Reshaping a Minibinder Against a DOMON-like Domain

A phenylalanine on a beta strand, with hydrophobic neighbors on either side, was the landmark of the site chosen on this target, a DOMON-like domain-containing protein from Alphaproteobacteria. The binder was a 63-residue minibinder that brought a helix and a small sheet against it.

Target sequence: MLIAHPEAPARAVESVEVQFELSPDGALWLRYHIEVPETDLTLPDPAERDRADGLWKTTCCELFLKQPGEPGYLEFNFSPSSQWAAYRFASYRDGGENLDIEPPAIFLDCSASHLALEATVQLPRGWTDAPLLAALSAVVEETDGTKSYWALRHPPGKPDFHHPDCFALTLGAPPPA

Starting design: MRIYDWADLSDEGKEEVRRRFREEAFSPDFQIIAFRDEDGDMVQKLRLGDDVFIIKVLRRKRR

Structure prediction before any mutation:
């Protein structure tokens, strides 16, 4: 379960939960479940399945990946519009260059009380070996303009999904030998 | 090619589509597009092999 940043409380969003599965071949599947009345959620307009910047300015689901002991990390953004982004950073906020990947697939499922965004991403070569550290987050915009920022952990201060403390999840950890 | 309305699928049928999405998203026959229909509803059209699923998503235009 993700936690809303205390300095940016949600109005109608009740919860954000994420399920995930990393396949042995490096395909990562995620499902972000946003519990919110349909009429209170802002979604971007639908678009072509293309890369775009600035997706986080409205409702957007995010994944960060880091190799243990390395300063660099990847950022993925998954928009309900079908647009996506992928970036690589050499260290904390250093870089942000486009990462060349197969376009992630984004599938939406909804009801009167929720939106679920499912994303599948083929991890780049060199990132398919376990374990990986992950940060999971989402920006959720409501129809009155309220934005809330959801993450596994929040550092002190303003919302900062890039912060090293956010990488609280281990993916693909091998069992003890 | 078979065309299905997502709203008509059973829970088991929806779960099967989710499983296929997870497994087939990188296949050459996979397609997904999103658009607004004439009523302003957001719609996804998901192709998995010979099957096409029509999914009505959230409406944005009221308020």
């Amino acid at each position: 379960m993700l936690i809303a940043h205390p300095e940016a409380p949600a109005r109608a969003v009740e919860s954000v939960e994420v399920q995930f599965e990393l396949s042995p071949d490096g395909a990562l599947w995620l499902r972000y479940h946003i519990e919110v009345p349909e009429t209170d959620l802002t979604l971007p307009d639908p678009a072509e399945r293309d890369r775009a910047d600035g997706l986080w300015k409205t409702t957007c689901c995010e994944l960060f990946l880091k190799q243990p002991g390395e300063p660099g990390y990847l950022e993925f953004n998954f928009s309900p519009s079908s647009q996506w982004a992928a970036y690589r950073f050499a260290s904390y906020r250093d870089g942000g260059e486009n990462l060349d990947i197969e376009p992630p697939a984004i599938f939406l499922d909804c009801s009167a009380s929720h939106l679920a965004l499912e994303a599948t991403v083929q991890l780049p070569r060199g990132w398919t070996d376990a374990p990986l550290l992950a940060a999971l987050s989402a920006v959720v915009e409501e129809t009155d303009g309220t934005k809330s920022y959801w993450a596994l952990r929040h550092p002190p201060g303003k919302p900062d999904f890039h912060h090293p403390d956010c990488f609280a999840l281990t993916l693909g950890a091998p069992p003890p030998a | 090619m078979r065309i299905y309305d997502w709203a008509d699928l059973s829970d088991e049928g929806k779960e099967e589509v989710r499983r296929r999405f997870r497994e087939e998203a990188f296949s050459p026959d996979f397609q997904i597009i999103a658009f607004r229909d004439e009523d302003g509803d957001m719609v996804q059209k998901l192709r998995l092999g010979d099957d096409v699923f029509i999914i009505k998503v959230l409406r944005r235009k009221r308020r």

Every structure described here was computed, and every verdict on binding came from a prediction of interface quality, not from a measurement. Each trial altered the incumbent, the best design so far, and was compared with it.

In the starting design, that landmark, the target's Phe107, was surrounded by the binder's Trp6, Phe21, Ile32, Gln44, Leu46 and Ile55. The binder's helix lay across the target's strands near Trp29 and Thr120, while its sheet reached the target loop running from Leu41 to Pro46.

Trial 1 made the substitutions F21K/R36F. Phe21, on the binder's helix, had packed against the target's Ala105, Ile106, Phe107 and Glu118. Arg36, on the second strand, had formed a salt bridge with the target's Asp45 and rested on Pro46. The variant ranked far lower, and no reliable binding arrangement emerged. Putting a charge on a largely nonpolar patch and removing a salt bridge could each have been costly.

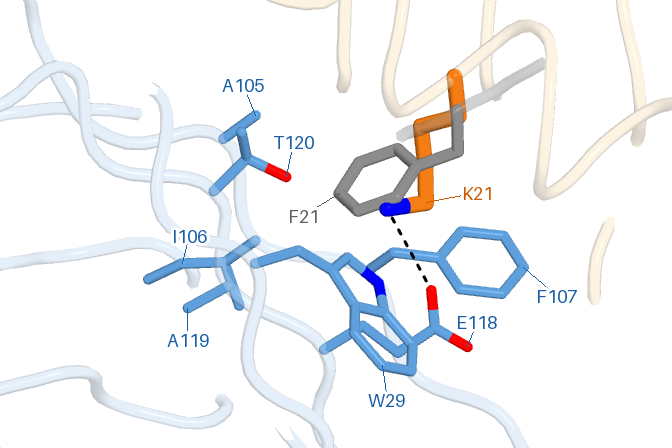
F21K is shown near the target's Ala105, Ile106, Phe107 and Glu118, with the old side chain in gray, the new one in orange and target residues in blue. Only one of the repeated predictions is pictured each time, with dashes for its possible hydrogen bonds; a bond that most other predictions lack is treated as absent in the text.

Trial 2 tested A25D, at a helix position where alanine sat against the target's Thr120. This substitution was predicted to destabilize the complex severely, leaving the binder's placement uncertain. A carboxylate is bulkier than a methyl group and expensive to strip of water, so it probably could not be accommodated in such a close contact.

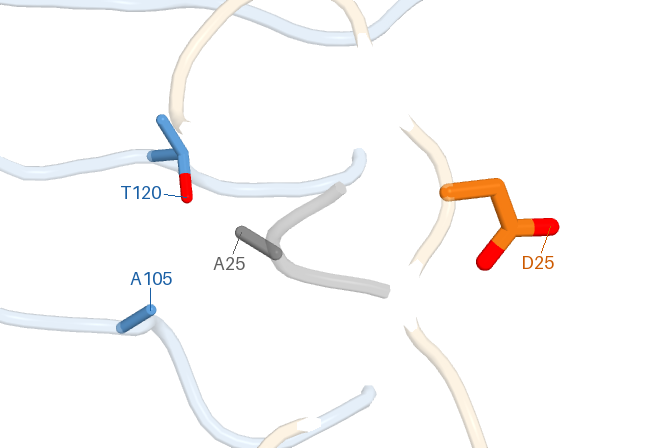
A25D is shown beside the target's Ala105 and Thr120, with the variant superimposed on the earlier design's pose.

Trial 3 combined F26V/V57I/R60P. The binder's Phe26, in the loop after the helix, had covered the target's Thr120, Val121 and Gln122, and Val57, on the fourth strand, had met Leu108 and Cys110. Arg60, in the tail, had packed on the target's Leu43, hydrogen-bonded to its backbone and paired with Asp45. The design ranked lower. Ile57 kept the same partners, but Val26 only grazed Thr120, Pro60 made no lasting contact, and the binder's Gln44 lost its hydrogen bond to the Ile106 backbone. These losses apparently outweighed minor packing gains elsewhere.

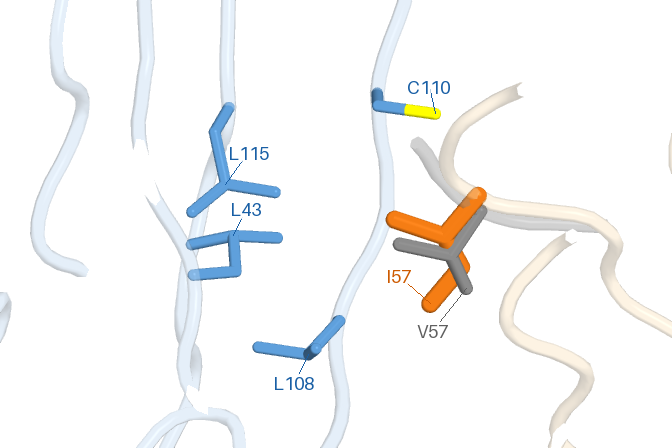
V57I is shown with the target's Leu43, Leu108, Cys110 and Leu115.

Trial 4 introduced F21W/F30V. Both phenylalanines had touched the target's Ala105, Phe21 from the binder's helix and Phe30 from its second strand. Predicted binding diminished sharply, and the model gave no dependable pose. Tryptophan may have been too large for the space, or valine too short to reach Ala105; the pair could not distinguish these explanations.

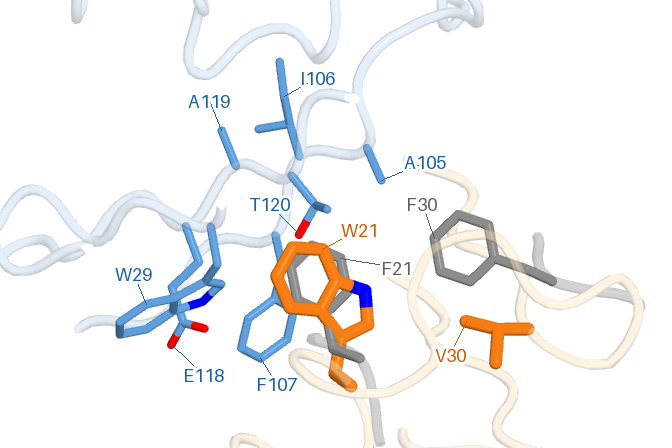
F21W and F30V are shown near the target's Trp29, Ala105, Ile106, Phe107 and Thr120.

Trial 5 applied F21T/A25G/L46F. The binder's Phe21 and Leu46, the latter on the third strand, had both packed on the target's Phe107, and Ala25 on Thr120. This variant ranked far below the incumbent and could not be placed with confidence. Threonine and glycine offer less packing surface and favor helices poorly, while an extra ring might have crowded Phe107. Any of these could have contributed.

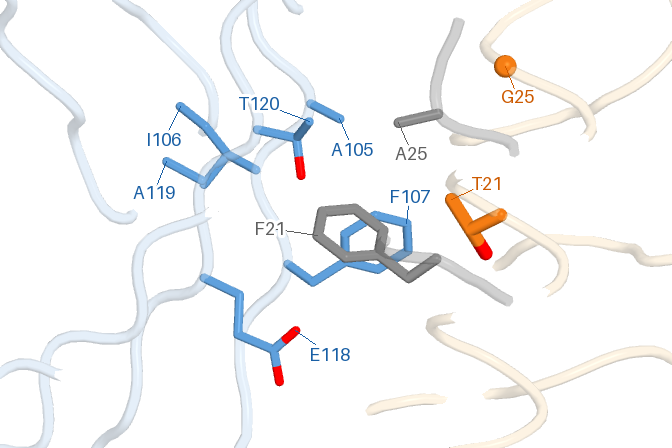
F21T and A25G are shown opposite the target's Ala105, Phe107, Glu118 and Thr120.

Trial 6 tested W6Y in a loop near the binder's amino terminus, where tryptophan had lain against the target's Phe107. The substitution was predicted to boost binding, and the variant became the incumbent. Tyr6 kept the Phe107 contact and also reached Asp109, while the binder's Arg18 gained packing on Phe107. A smaller ring with a polar tip plausibly suited this boundary between an aromatic and an acidic residue.

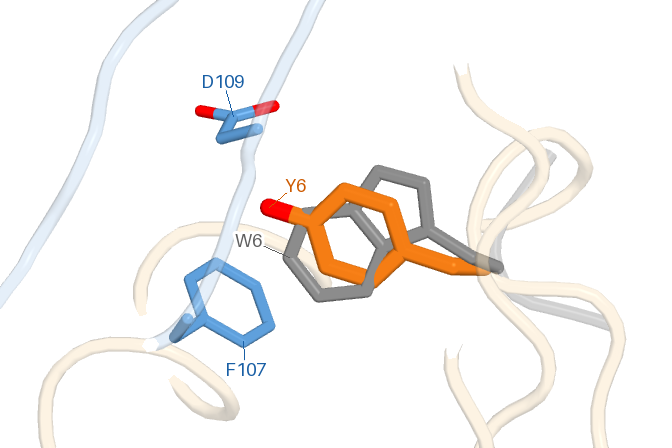
W6Y is shown beside the target's Phe107 and Asp109.

Trial 7 made I32Y/F35Y/M42K in the binder's sheet. Ile32 had packed on the target's Phe107, Phe35 had only brushed Pro46, and Met42 had lain against Pro46 and Leu108. The set was predicted to destabilize the complex greatly, with no trustworthy pose remaining. Added bulk beside Phe107 and a charge in place of methionine were likelier causes than the change at peripheral position 35, though none was tested alone.

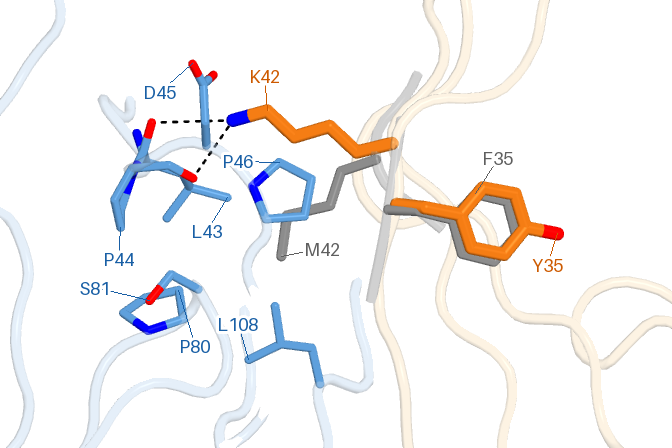
M42K and F35Y are shown near the target's Leu43, Asp45, Pro46 and Leu108.

Trial 8 tested F21Y, adding a hydroxyl to the binder ring that rested on the target's Ala105, Ile106, Phe107 and Glu118. The ranking was essentially unchanged, and the incumbent stayed. Tyr21 retained most of the packing and hydrogen-bonded to the backbones of Ala105, Glu118 and Thr120 and to the Thr120 side chain. Farther away, the binder's Arg59 lost a backbone hydrogen bond to the target's Glu38. The new bonds may merely have repaid the cost of taking a hydroxyl out of water.

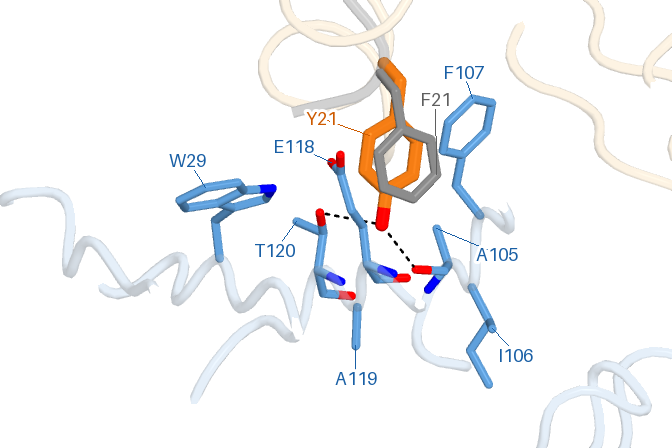
F21Y is shown among the target's Ala105, Phe107, Glu118 and Thr120.

Trial 9 tested F21A, removing the same ring from its patch around the target's Ala105 and Phe107. Binding was predicted to diminish. Ala21 made no persistent contact with the target, which suggested that the ring supplied useful packing. The loss was milder than in the earlier combinations involving this position, so the absence of phenylalanine alone did not account for those results.

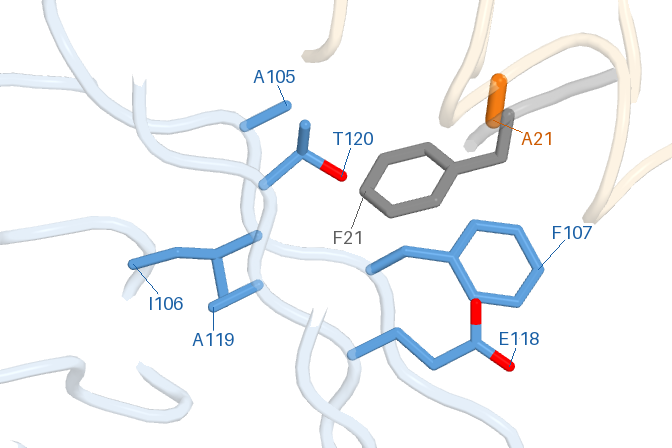
F21A is shown facing the target's Ala105, Ile106, Phe107 and Glu118.

Trial 10 paired Y6H/R22S. The binder's Tyr6 had touched the target's Phe107 and Asp109, while Arg22, on the helix, had packed on Trp29 and formed a salt bridge with Glu21. The variant ranked lower. His6 kept only Phe107, Ser22 kept only Trp29, and the binder's Arg18 lost both its Phe107 packing and its salt bridge to Asp109. The binder's Phe21 picked up Trp29 and Ala119, but this seemingly did not offset the lost charge pairs.

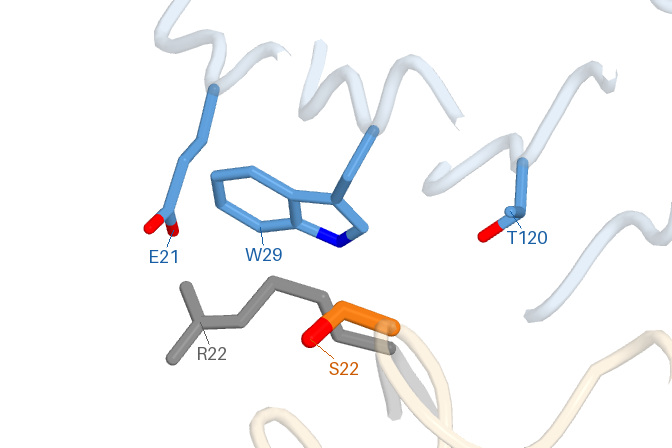
R22S is shown with the target's Glu21, Trp29 and Thr120.

Trial 11 tested K56L on the binder's fourth strand, where lysine had made only glancing contact with the target's Cys110. The design ranked higher and replaced the incumbent. Leu56 had no consistent target contact, so the interface did not explain the gain. An effect on the binder's own sheet was one possibility.

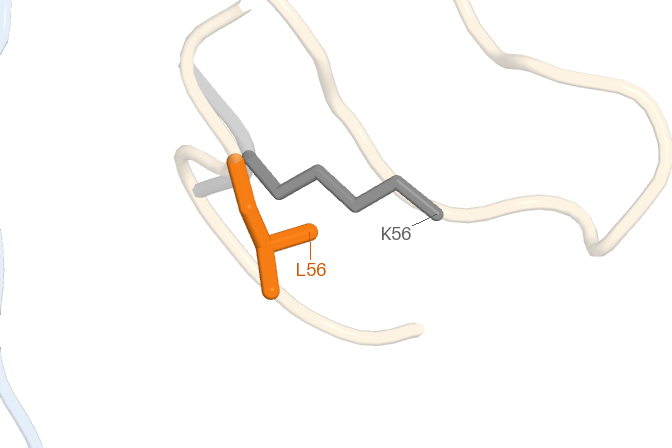
K56L is shown with no target residue near enough to be drawn.

Trial 12 tested Q44E on the binder's third strand. Gln44 had hydrogen-bonded to the backbones of the target's Ile106 and Leu108 and packed on Phe107 and Leu108. Despite the near-identical shape, the substitution was predicted to destabilize the complex strongly. Glu44 retained only the interactions with Leu108. An amide can both donate and accept hydrogen bonds, whereas a carboxylate only accepts them, so glutamate probably left a backbone group unsatisfied while also burying a charge.

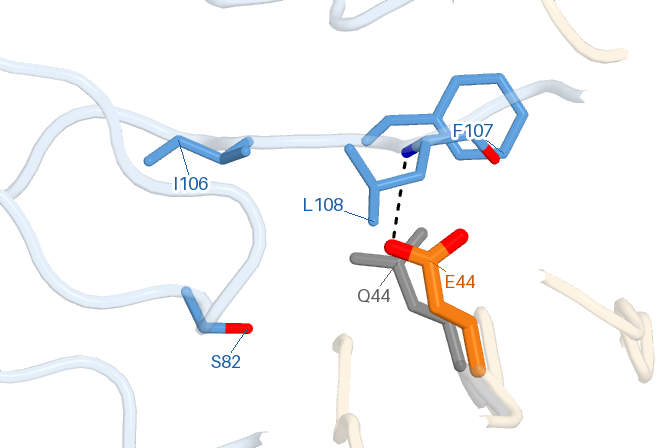
Q44E is shown against the target's Ile106, Phe107 and Leu108.

Trial 13 combined F26L/F35M/M42R. The binder's Phe26 had spanned the target's Thr120 to Gln122, Met42 had packed on Pro46, and Phe35 had skimmed that proline. The variant ranked far lower. Yet Arg42 formed a salt bridge with Asp45, hydrogen-bonded to the Pro44 backbone and packed along the loop. Leu26 exchanged Val121 for Ala27, Met35 stayed marginal, and the binder's Phe30 reached the target's Arg49. The contacts did not explain so large a drop, although this was again a design with a positive charge at position 42.

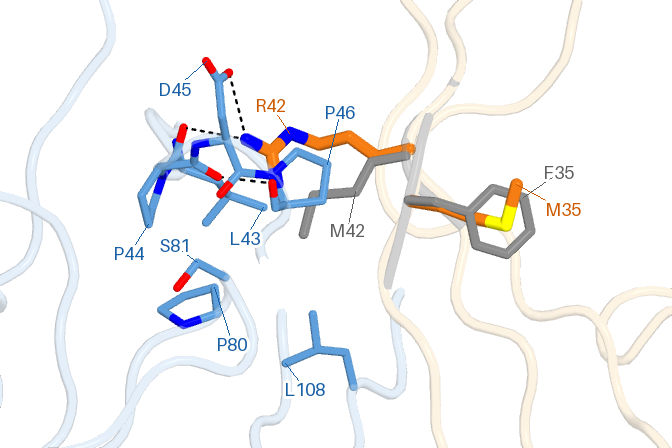
M42R and F35M are shown near the target's Leu43, Pro44, Asp45 and Pro46.

Trial 14 introduced I33R/L58Q. Ile33, on the binder's second strand, had made no regular target contact, and Leu58, on the fourth, had packed on the target's Glu38 and Leu43. The pair was predicted to boost binding and was carried forward. Gln58 kept Leu43 and added a hydrogen bond to the Leu41 backbone, and the binder's Arg18 gained packing on Asp109. An amide seemed well suited to the loop's available backbone, but Arg33, though still out of contact, could have helped indirectly.

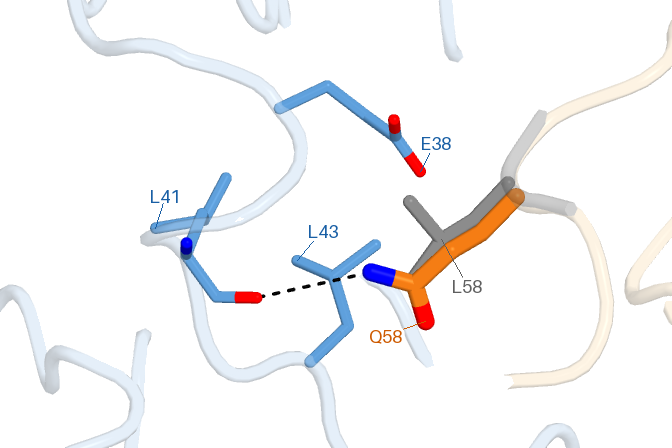
L58Q is shown with the target's Glu38, Leu41 and Leu43.

Trial 15 made Y6F/F35V. In the incumbent, Tyr6 had packed on the target's Phe107 and Asp109 and by now also hydrogen-bonded to Asp109, while Phe35 had remained at the fringe of Pro46. The ranking fell. Phe6 touched only Phe107, Val35 remained marginal, and the binder's Arg18 lost packing on Phe107, Asp109 and Glu118. As with histidine, the pattern suggested that tyrosine's hydroxyl helped organize this corner, although each of those replacements came with a second substitution.

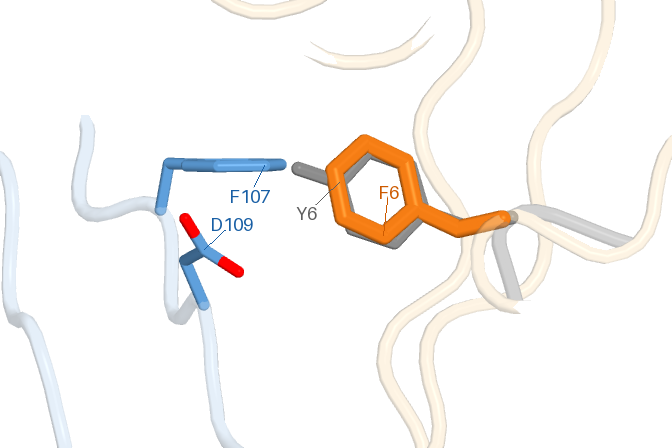
Y6F is shown next to the target's Phe107 and Asp109.

Trial 16 applied F35Y/I55V/K61R. The binder's Phe35 had lightly touched the target's Pro46, Ile55 on the fourth strand had packed on Phe107, and Lys61 in the tail had formed a salt bridge with Glu38. The set was predicted to stabilize the complex and became the incumbent. Arg61 kept the salt bridge and added hydrogen bonds to the backbones of Glu38 and Leu41. Val55 and Tyr35 preserved the earlier contacts, and the binder's Phe21 gained Thr120. Arginine's additional donors offered a plausible explanation, but the three substitutions were not separated.

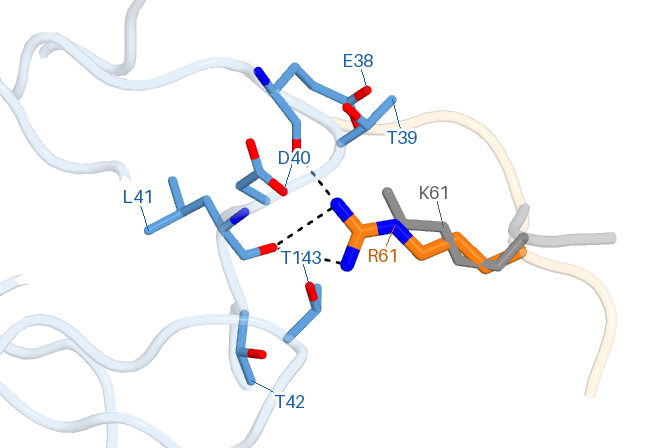
K61R is shown among the target's Glu38, Thr39, Asp40 and Leu41.

That design was the best overall. It carried W6Y/I33R/F35Y/I55V/K56L/L58Q/K61R, ranked far higher than the starting design and had a confidently predicted interface.

Final design: MRIYDYADLSDEGKEEVRRRFREEAFSPDFQIRAYRDEDGDMVQKLRLGDDVFIVLVQRRRRR

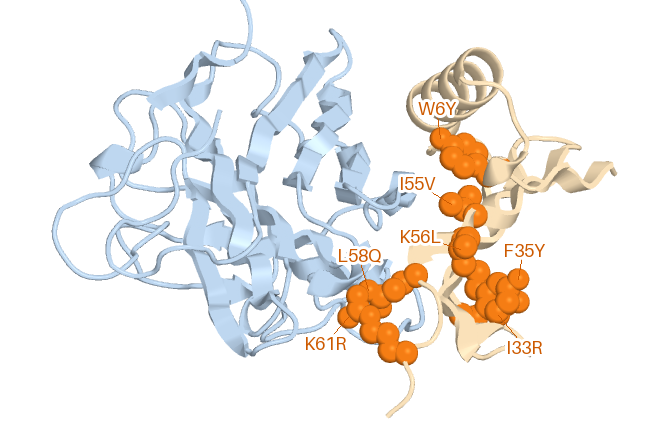
The whole final complex is shown with the target in pale blue, the binder in pale orange and the side chains that differ from the start as orange spheres.

For this target, the predictions favored a snug hydrophobic collar around Phe107, with phenylalanine or tyrosine at binder position 21 and aliphatic side chains at 32, 46 and 55. They favored glutamine at 44 to engage the backbone of the target's Ile106 and Leu108, and a small, uncharged residue at 25 against Thr120. The better designs also retained the binder's Phe26, Phe30 and Met42, though these were varied only in combinations.

Around this core, the predictions favored polar partners: tyrosine at binder position 6 and arginine at 18 near the target's Asp109, arginines at 22, 36 and 61 facing Glu21, Asp45 and Glu38, and glutamine at 58 for the Leu41 backbone. The clearest things to avoid were an acid at binder position 25 or 44 and loss of the ring at 21. With less certainty, the predictions also disfavored a positive charge at 21 or 42, larger side chains crowding the target's Phe107, and removal of the salt bridges at the rim.